Mutations in an antibody Fv against a YokE-like PH domain-containing protein from Bacillales

Target sequence: MRNEQDALSLVRASLKEDEEVRQSLFGTVHLPFMSARRKRKGLLVATNQRLAFYTQQFGTETFEPYDYKEIDAVETRHHYAHGQQVVVQQDGQEQILSAIESANIFDCVNFIQQKI

Starting Fv, numbered sequentially along each chain: VH: EVQLQESGPSLVKPSQTLSLTCSVTGDTDDVFSYSWIRKFPGNKLEYMGYISAKGRTFYHPSLKSRISITRDTSKNQHYLQLSSVTTEDTATYYCANLVLEYWGEGTLVTVSA VL: DIVLTQSPATLSVTPGDSVSLSCRASQSVEIKLHWYQQKSHESPRLLIKYASYSASGIPSRFSGSGSGTDFTLSINSVETEDFGMYFCQQSNSLPFTFGGGTKLEIK

Computed backbone of the complex, before any changes:
Amino acid sequence: MRNEQDALSLVRASLKEDEEVRQSLFGTVHLPFMSARRKRKGLLVATNQRLAFYTQQFGTETFEPYDYKEIDAVETRHHYAHGQQVVVQQDGQEQILSAIESANIFDCVNFIQQKI
Amino acid sequence: EVQLQESGPSLVKPSQTLSLTCSVTGDTDDVFSYSWIRKFPGNKLEYMGYISAKGRTFYHPSLKSRISITRDTSKNQHYLQLSSVTTEDTATYYCANLVLEYWGEGTLVTVSA
Amino acid sequence: DIVLTQSPATLSVTPGDSVSLSCRASQSVEIKLHWYQQKSHESPRLLIKYASYSASGIPSRFSGSGSGTDFTLSINSVETEDFGMYFCQQSNSLPFTFGGGTKLEIK
């Protein structure tokens, strides 16, 4: 997927019929891979029902939804090399979106904070 | 966008419990966490506490023994109770969403014998 | 508790002047510092969130800067409707705290 609009069109297939995207951020999703993390272009989507991280590469899709009740915290973190990151904490783990290309990072964070 | 409105008595006697209601209307589907803030004479703002979407509460340490924040999700209402009030609790009380983006109009509560 | 110290306490300005309001935190709040305006008989209005990001519908003459402990709200060419109180607020640590305010008044 090449940009945020492409990603939003593709993620629709993984959403429920009555699920609406309320906020989205396009950037680099940090995915677990064996004992390390892989970085893939993708979305953080916040819907009326849940949060999800979405990636697609060479016909392989990842869609990792998290009900808002499973989320303990969301915050921004500034990295000297990567700028603002959005960090979602759930069940003792961090889910990270970095290198964010979308303009409304803090609108998205504030939205999620209202749901958890 | 949501609208918030405080309601309750404007005069409370010392040693009584101050009880306020926050009524929330508008696009409430996405806002489930609420804060209470008060403004003292002299323009000093104090964050009093919140209730989260999950029902967790946070209370300012100086108020912890006297404050209770609760909610009724079926009515879209949140409640503040502050017990054992003194004249130092005289303030304008606001409800707001957790991130303090939407505020109620505020209600002046005077504590006086 | 993180103490926010605002200065000056009062700014007297003529419409058209450009001004800067200071907020200093007793310890780092990163960029989790927000600015509010409160006019007489009104509720606080969010102007700037996360140090430098304008809230929806805020005129471009308002801007914010800073990180860590030192923050500035700038008003480029003050207008008559801008007079009132300005507060900073941090959301880095609980309890959230407010500064003591700066009164912007006509003179």
């Amino acid at each position: 997927m090449r940009n945020e609009q492409d990603a939003l069109s593709l993620v629709r297939a993984s959403l429920k019929e009555d699920e609406e995207v309320r906020q989205s951020l396009f950037g680099t999703v940090h995915l677990p891979f064996m004992s390390a993390r892989r970085k893939r272009k993708g979305l953080l989507v916040a819907t009326n029902q849940r949060l999800a991280f979405y990636t697609q590469q060479f016909g392989t899709e990842t869609f990792e939804p998290y009900d808002y009740k499973e989320i303990d915290a969301v915050e921004t973190r500034h990295h000297y090399a990567h700028g603002q990151q959005v960090v979602v904490q759930q069940d003792g783990q961090e889910q990270i979106l970095s290198a964010i290309e979308s303009a409304n990072i803090f609108d998205c964070v504030n939205f999620i904070q209202q749901k958890i | 966008e949501v609208q918030l409105q405080e309601s309750g008595p404007s005069l409370v006697k010392p040693s009584q419990t101050l009880s306020l209601t926050c009524s929330v209307t508008g696009d409430t589907d996405d806002v489930f966490s609420y804060s209470w803030i008060r403004k003292f004479p002299g323009n000093k703002l104090e964050y009093m506490g919140y209730i989260s979407a999950k029902g967790r509460t946070f209370y300012h340490p100086s108020l912890k023994s006297r404050i209770s924040i609760t909610r009724d999700t079926s009515k879209n209402q949140h409640y503040l109770q502050l017990s054992s009030v003194t004249t130092e609790d005289t303030a304008t009380y606001y409800c707001a969403n957790l991130v303090l983006e939407y505020w109620g109009e505020g209600t002046l509560v005077t504590v006086s014998a | 508790d993180i103490v926010l110290t605002q200065s000056p306490a009062t700014l007297s300005v003529t419409p058209g002047d450009s001004v800067s309001l200071s907020c200093r935190a007793s310890q780092s709040v990163e960029i989790k510092l927000h600015w509010y305006q409160q006019k007489s008989h009104e509720s606080p209005r969010l102007l700037i969130k996360y140090a430098s990001y304008s809230a929806s519908g805020i005129p471009s003459r308002f801007s914010g800067s800073g990180s860590g402990t030192d923050f500035t709200l700038s008003i480029n060419s003050v207008e008559t409707e801008d007079f009132g109180m300005y507060f900073c607020q941090q959301s880095n640590s609980l309890p959230f705290t407010f500064g003591g305010g700066t009164k912007l008044e006509i003179k």

All structures and effects on binding described here come from computation, not from experiment.

Round 1. VH F32→Y, VH A53→I and VL Y50→S make the modelled interaction much weaker. In the template, the starting Fv, VH F32 (CDR-H1) and A53 (CDR-H2) form backbone hydrogen bonds with target Q114 and I116, respectively. VL Y50 (CDR-L2) lies against target F106 and hydrogen-bonds to N110. The variant has no reliable pose, and no single mutation can be blamed.

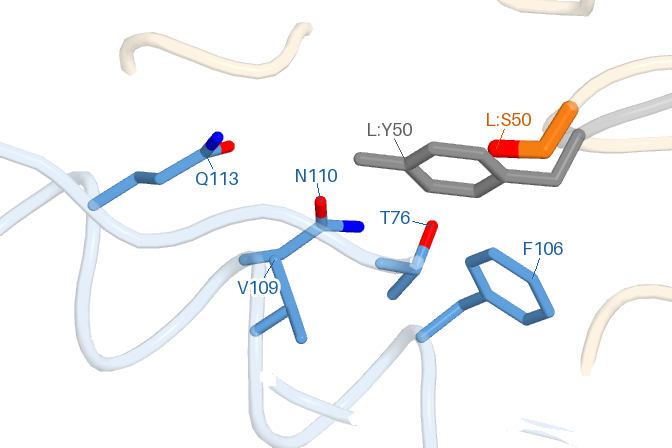
VL Y50→S near target F106 and N110, with the old side chain gray, the new one orange and target residues blue. Throughout, dashed lines are the polar contacts of just the one model drawn; some don't hold up in repeat predictions, and the text doesn't count them.

Round 2. With VH V31→H, VH S52→F and VL I31→L, the Fv is far less likely to bind, by the model. VH V31 (CDR-H1) and S52 (CDR-H2) only graze target Q114 and I116, while VL I31 (CDR-L1) rests on target F106. The new rings may be too bulky, but no dependable complex emerges to show it.

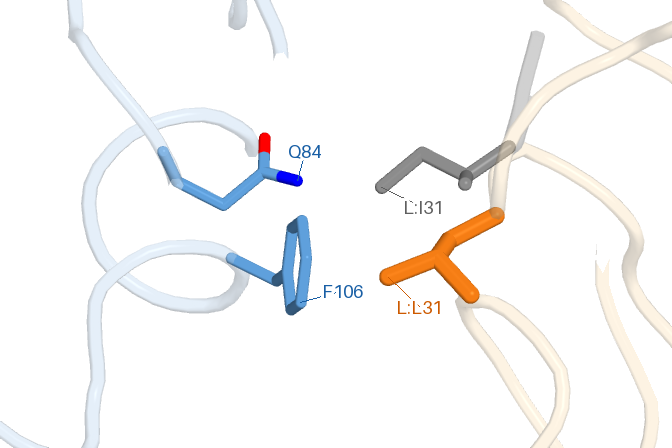
VL I31→L with target Q84 and F106.

Round 3. VH S33→D, L98→V and V99→L sharply weaken the modelled interaction. All the original residues, S33 in CDR-H1 and the others in CDR-H3, hydrogen-bond to target Q114, and VH V99 also touches target N110. The variant cannot be placed reliably, suggesting that this cluster is sensitive to added charge or altered shape.

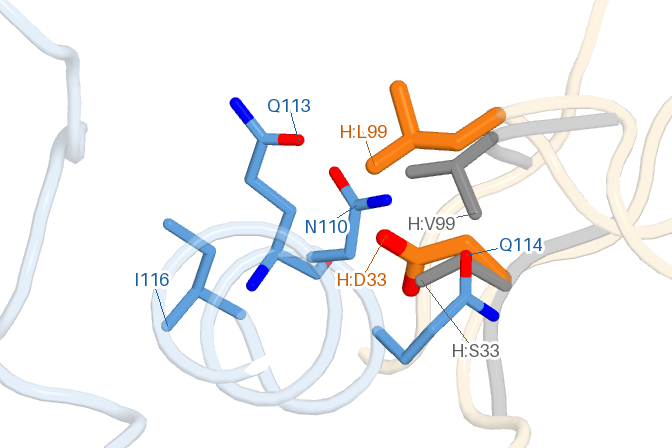
VH V99→L and S33→D, overlaid on the earlier pose, with target N110, Q113 and Q114.

Round 4. Predicted binding becomes far less likely after VH L98→I, VL K32→H and VL Y53→I. The template's VH L98 backbone bonds to target Q114, VL K32 (CDR-L1) skims target T76, and VL Y53 (CDR-L2) meets target F106. Losing that aromatic pairing could matter, though the unresolved pose leaves the cause open.

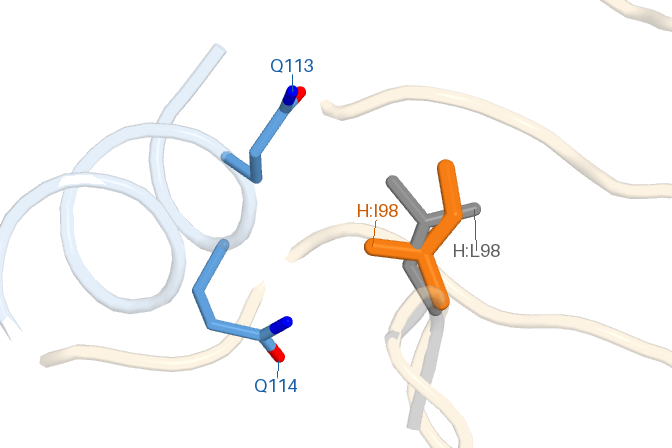
VH L98→I with target Q113 and Q114.

Round 5. VH F32→W, VH K54→E and VL K32→N give a much weaker modelled interaction. VH K54 (CDR-H2) normally lies along target K69 and hydrogen-bonds to the backbone of K69 and I71, which a glutamate side chain cannot do with carbonyl oxygens. Tryptophan also adds bulk beside target K115. Either might explain the lack of a credible pose.

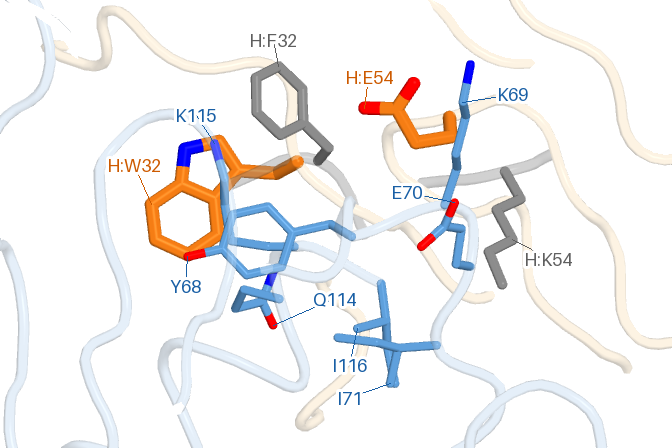
VH K54→E and F32→W with target K69, I71, Q114 and K115.

Round 6. VL Y50→V alone leaves the Fv far less likely to bind, by the model. Valine has neither tyrosine's ring to set against target F106 nor its hydroxyl to offer N110. No settled pose remains, so one or both features appear important.

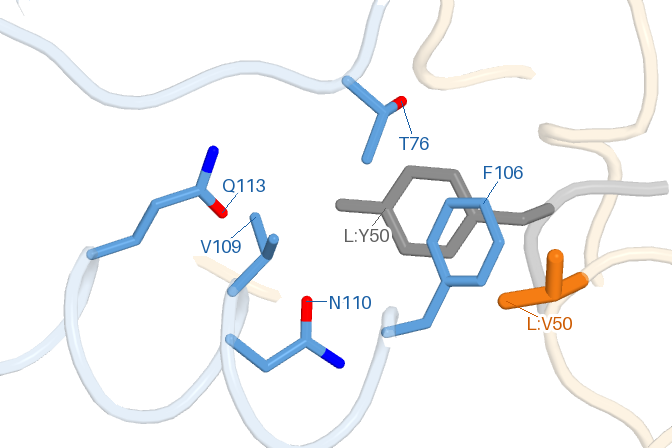
VL Y50→V with target F106 and N110.

Round 7. With VL I31→V, the modelled interaction gets stronger. Valine, shorter by a methyl group, still rests on target F106. Elsewhere, VH L98 gains packing against target Q113 and VH D30 loses it against target K115. The smaller residue may let the Fv settle differently, though these contacts do not clearly explain the gain. This variant becomes the template.

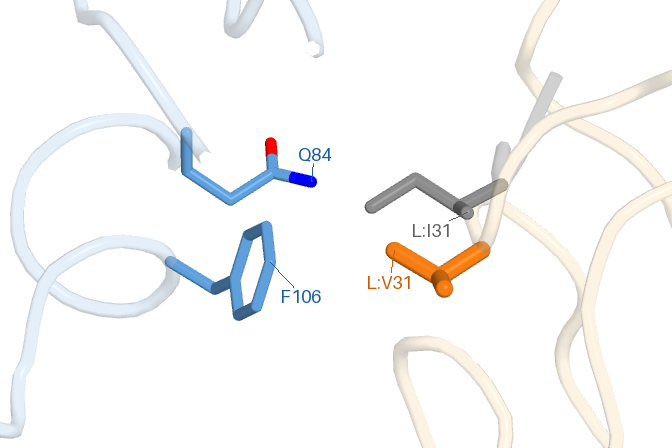
VL I31→V with target Q84 and F106.

Round 8. VH F32→E makes the Fv more likely to bind, by the model. Glutamate keeps the backbone bond to target Q114 and the packing on K115, and adds a salt bridge to that lysine, probably the source of the gain. VH D30 gives up its own bridge to K115 and packs against target R22, while VH S33 gains a backbone-to-backbone bond with Q114. The mutation is carried forward.

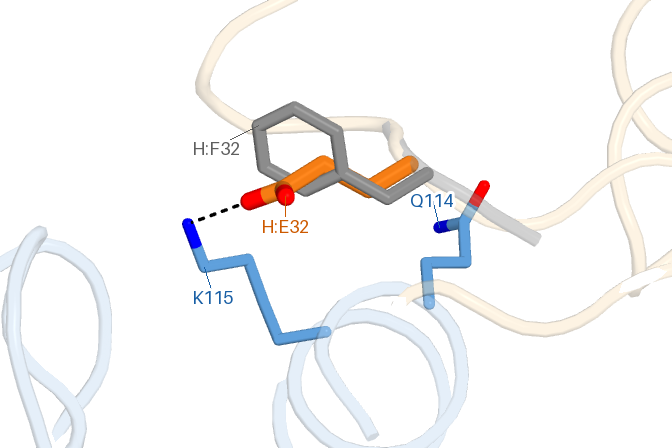
VH F32→E with target Q114 and K115.

Round 9. VH R56→K leaves the modelled interaction essentially unchanged. The CDR-H2 arginine forms a salt bridge with target D72, whereas lysine makes no lasting contact. Meanwhile, VL Y50 gains packing against target N110. The bridge seems dispensable, and the template stays as it is.

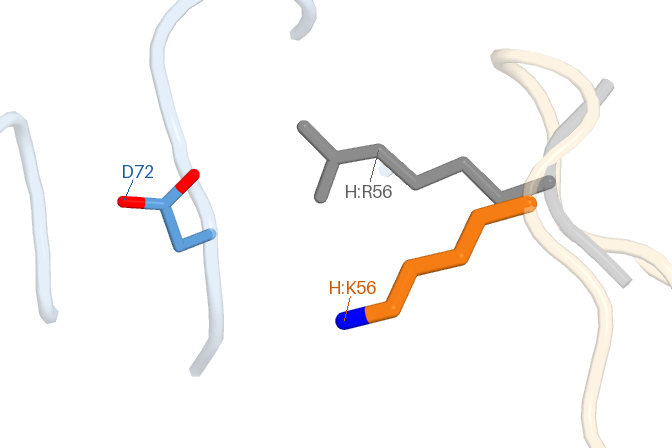
VH R56→K with target D72.

Round 10. VL Y50→E greatly weakens the modelled interaction. Glutamate can accept hydrogen bonds, but it replaces the ring beside target F106 with a charge, and no trustworthy pose is found. Polarity alone apparently cannot substitute for tyrosine.

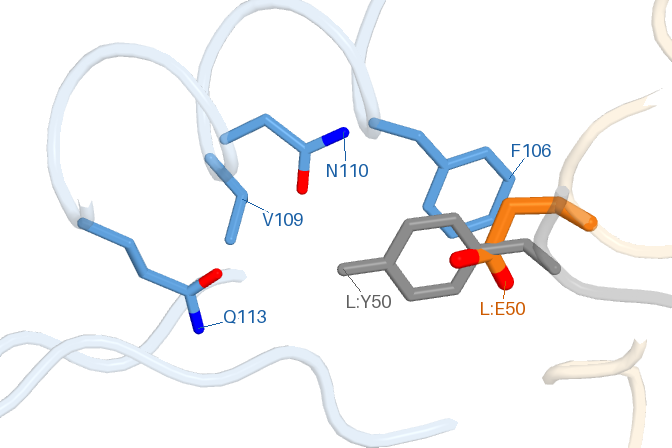
VL Y50→E with target F106 and N110.

Round 11. Together, VH R56→K, VH L98→M and VL E30→D strengthen the modelled interaction. The VH R56 bridge to target D72 disappears, and VH M98 only brushes target Q113, where leucine packed. In CDR-L1, VL D30 loses glutamate's faint contacts with target T76, R77 and H78. VL Y50 again gains packing on target N110, but that also happened with R56→K alone, without benefit. The contacts thus do not explain the improvement, and no mutation can be credited individually. All three enter the template.

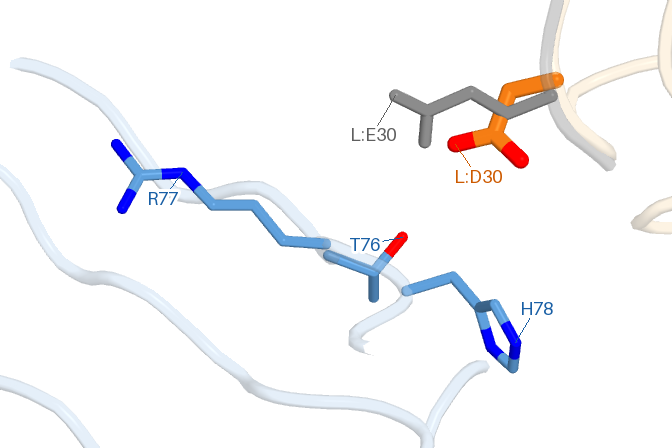
VL E30→D with target T76, R77 and H78.

Round 12. The model finds binding far less likely with VH A53→I, VH V99→A and VL Y53→S. The template's VH A53 nestles against target K115 and I116, VH V99 covers target N110, Q113 and Q114, and VL Y53 touches target F106. Isoleucine may crowd the first site while alanine and serine underfill the others, but the pose is too uncertain to tell.

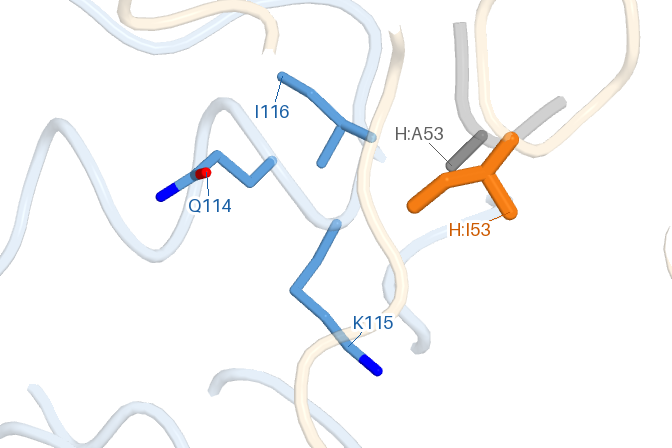
VH A53→I, overlaid on the earlier pose, with target K115 and I116.

Round 13. After VL Y50→L, the modelled interaction is much weaker. Tyrosine here packs against target F106 and N110 and hydrogen-bonds to the latter. Leucine yields no convincing pose, so a hydrophobic side chain larger than valine seems insufficient too.

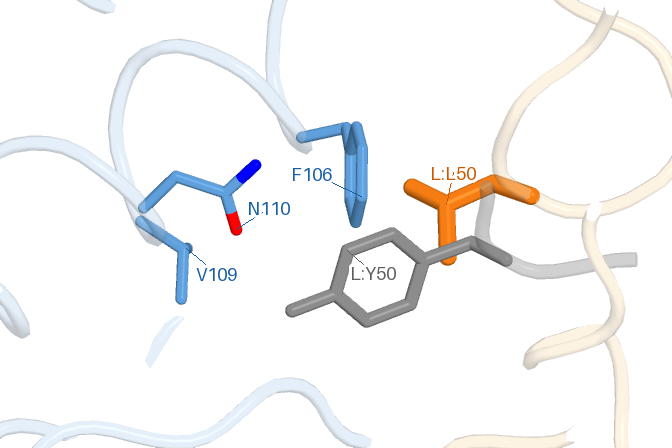
VL Y50→L with target F106 and N110.

Round 14. VL Y50→R also makes the Fv far less likely to bind, by the model. Arginine offers reach and hydrogen-bond donors, yet no reliable complex forms. Taken with valine, glutamate and leucine, this suggests that target F106 and N110 favor an aromatic ring with a polar tip.

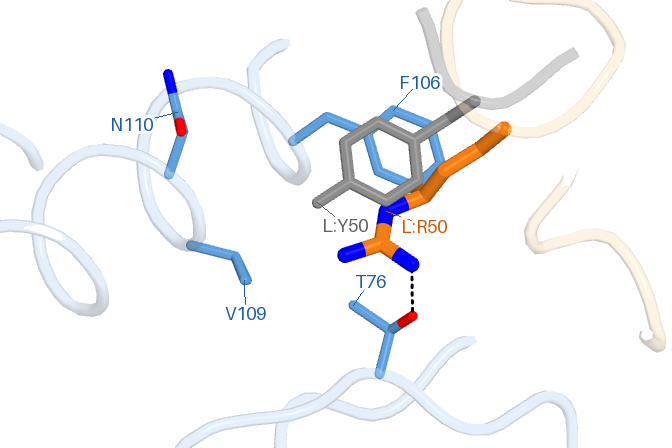
VL Y50→R with target F106 and N110.

Round 15. With the reversion VH E32→F, the modelled interaction gets weaker. Phenylalanine retains the backbone bond to target Q114 and the packing on K115, but loses the salt bridge. VH D30 resumes bridging to K115 and stops packing on target R22, which evidently does not compensate. This supports an acid at VH position 32, and the template keeps glutamate.

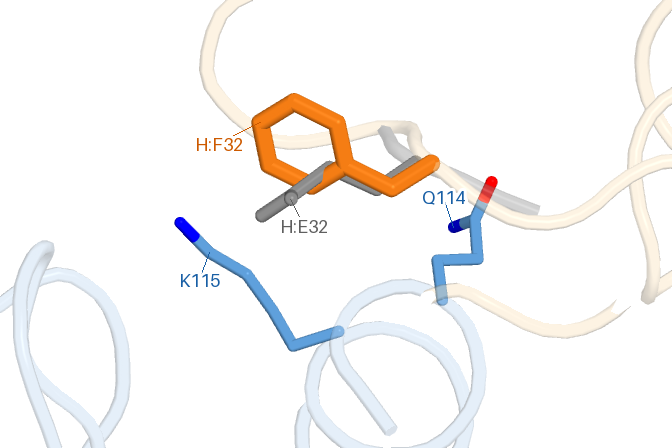
VH E32→F with target Q114 and K115.

Round 16. VH A53→L, K54→D and V99→T produce a far weaker modelled interaction, with no stable placement. The template's VH K54 bonds to the backbone of target K69 and I71 and forms a salt bridge with D72, which aspartate would be expected to repel. Leucine adds bulk beside target I116, and threonine adds polarity where valine packed on the target helix. Their effects cannot be separated.

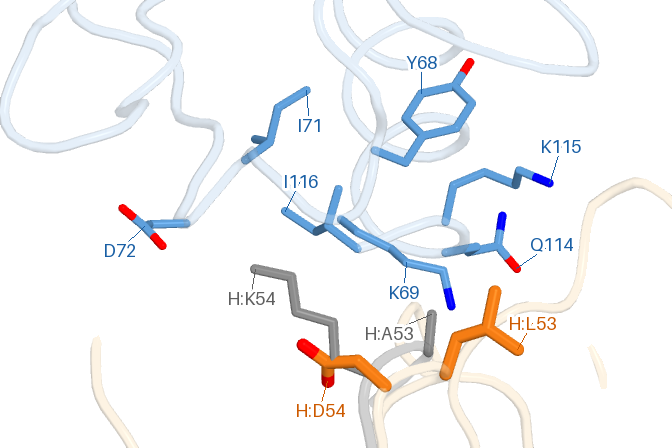
VH K54→D and A53→L, overlaid on the earlier pose, with target K69, D72 and I116.

Round 17. With VH D30→E, VH S52→V and VL Y53→R, the Fv is much less likely to bind, by the model. VH D30 (CDR-H1) ordinarily pairs with target R22 and packs on F111, and VH S52 grazes target I116. Both replacements are larger, and VL R53 removes a ring from beside target F106. Without a dependable pose, the cause remains uncertain.

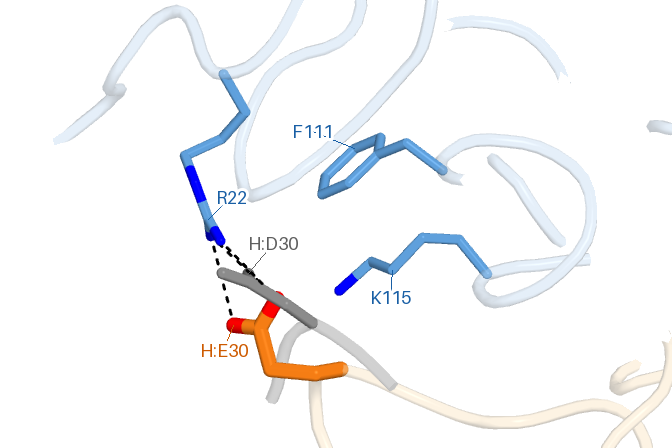
VH D30→E with target R22, F111 and K115.

The best design is the round 11 template, carrying VH F32→E, R56→K and L98→M with VL E30→D and I31→V. It has a confidently predicted interface and is far more likely to bind than the starting Fv, by the model.

Final sequence: VH: EVQLQESGPSLVKPSQTLSLTCSVTGDTDDVESYSWIRKFPGNKLEYMGYISAKGKTFYHPSLKSRISITRDTSKNQHYLQLSSVTTEDTATYYCANMVLEYWGEGTLVTVSA VL: DIVLTQSPATLSVTPGDSVSLSCRASQSVDVKLHWYQQKSHESPRLLIKYASYSASGIPSRFSGSGSGTDFTLSINSVETEDFGMYFCQQSNSLPFTFGGGTKLEIK

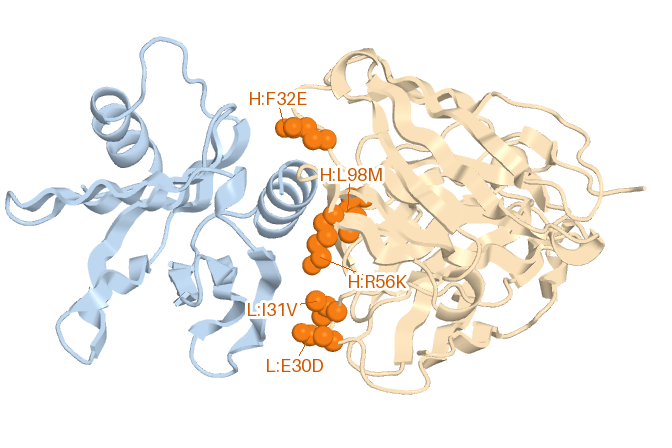
The final complex, with the target pale blue, the Fv pale orange and side chains that differ from the start as orange spheres.

The predictions favor a binder that grips the target's C-terminal helix and final residue. At target F106 and N110, they favor tyrosine at VL 50, flanked by valine rather than isoleucine at VL 31. VL Y53 also covers F106, and framework VL K49 pairs with target D107. Target K115 is best served by glutamate rather than phenylalanine at VH 32, with VH D30 engaging target R22 and F111. Target Q114 takes hydrogen bonds from VH E32, S33 and N97, while compact VH V99 and A53 fit against the helix and I116. VH K54 supplies a positive charge for target D72 and the nearby backbone, whereas VH R56 appears expendable.

The clearest thing to avoid is an aliphatic or charged replacement for VL Y50. Larger residues at VH 52 or 53, acids at VH 54, and substitutions of VH V99 or VL Y53 also accompany large predicted losses, but only in combinations, so those cautions are less certain.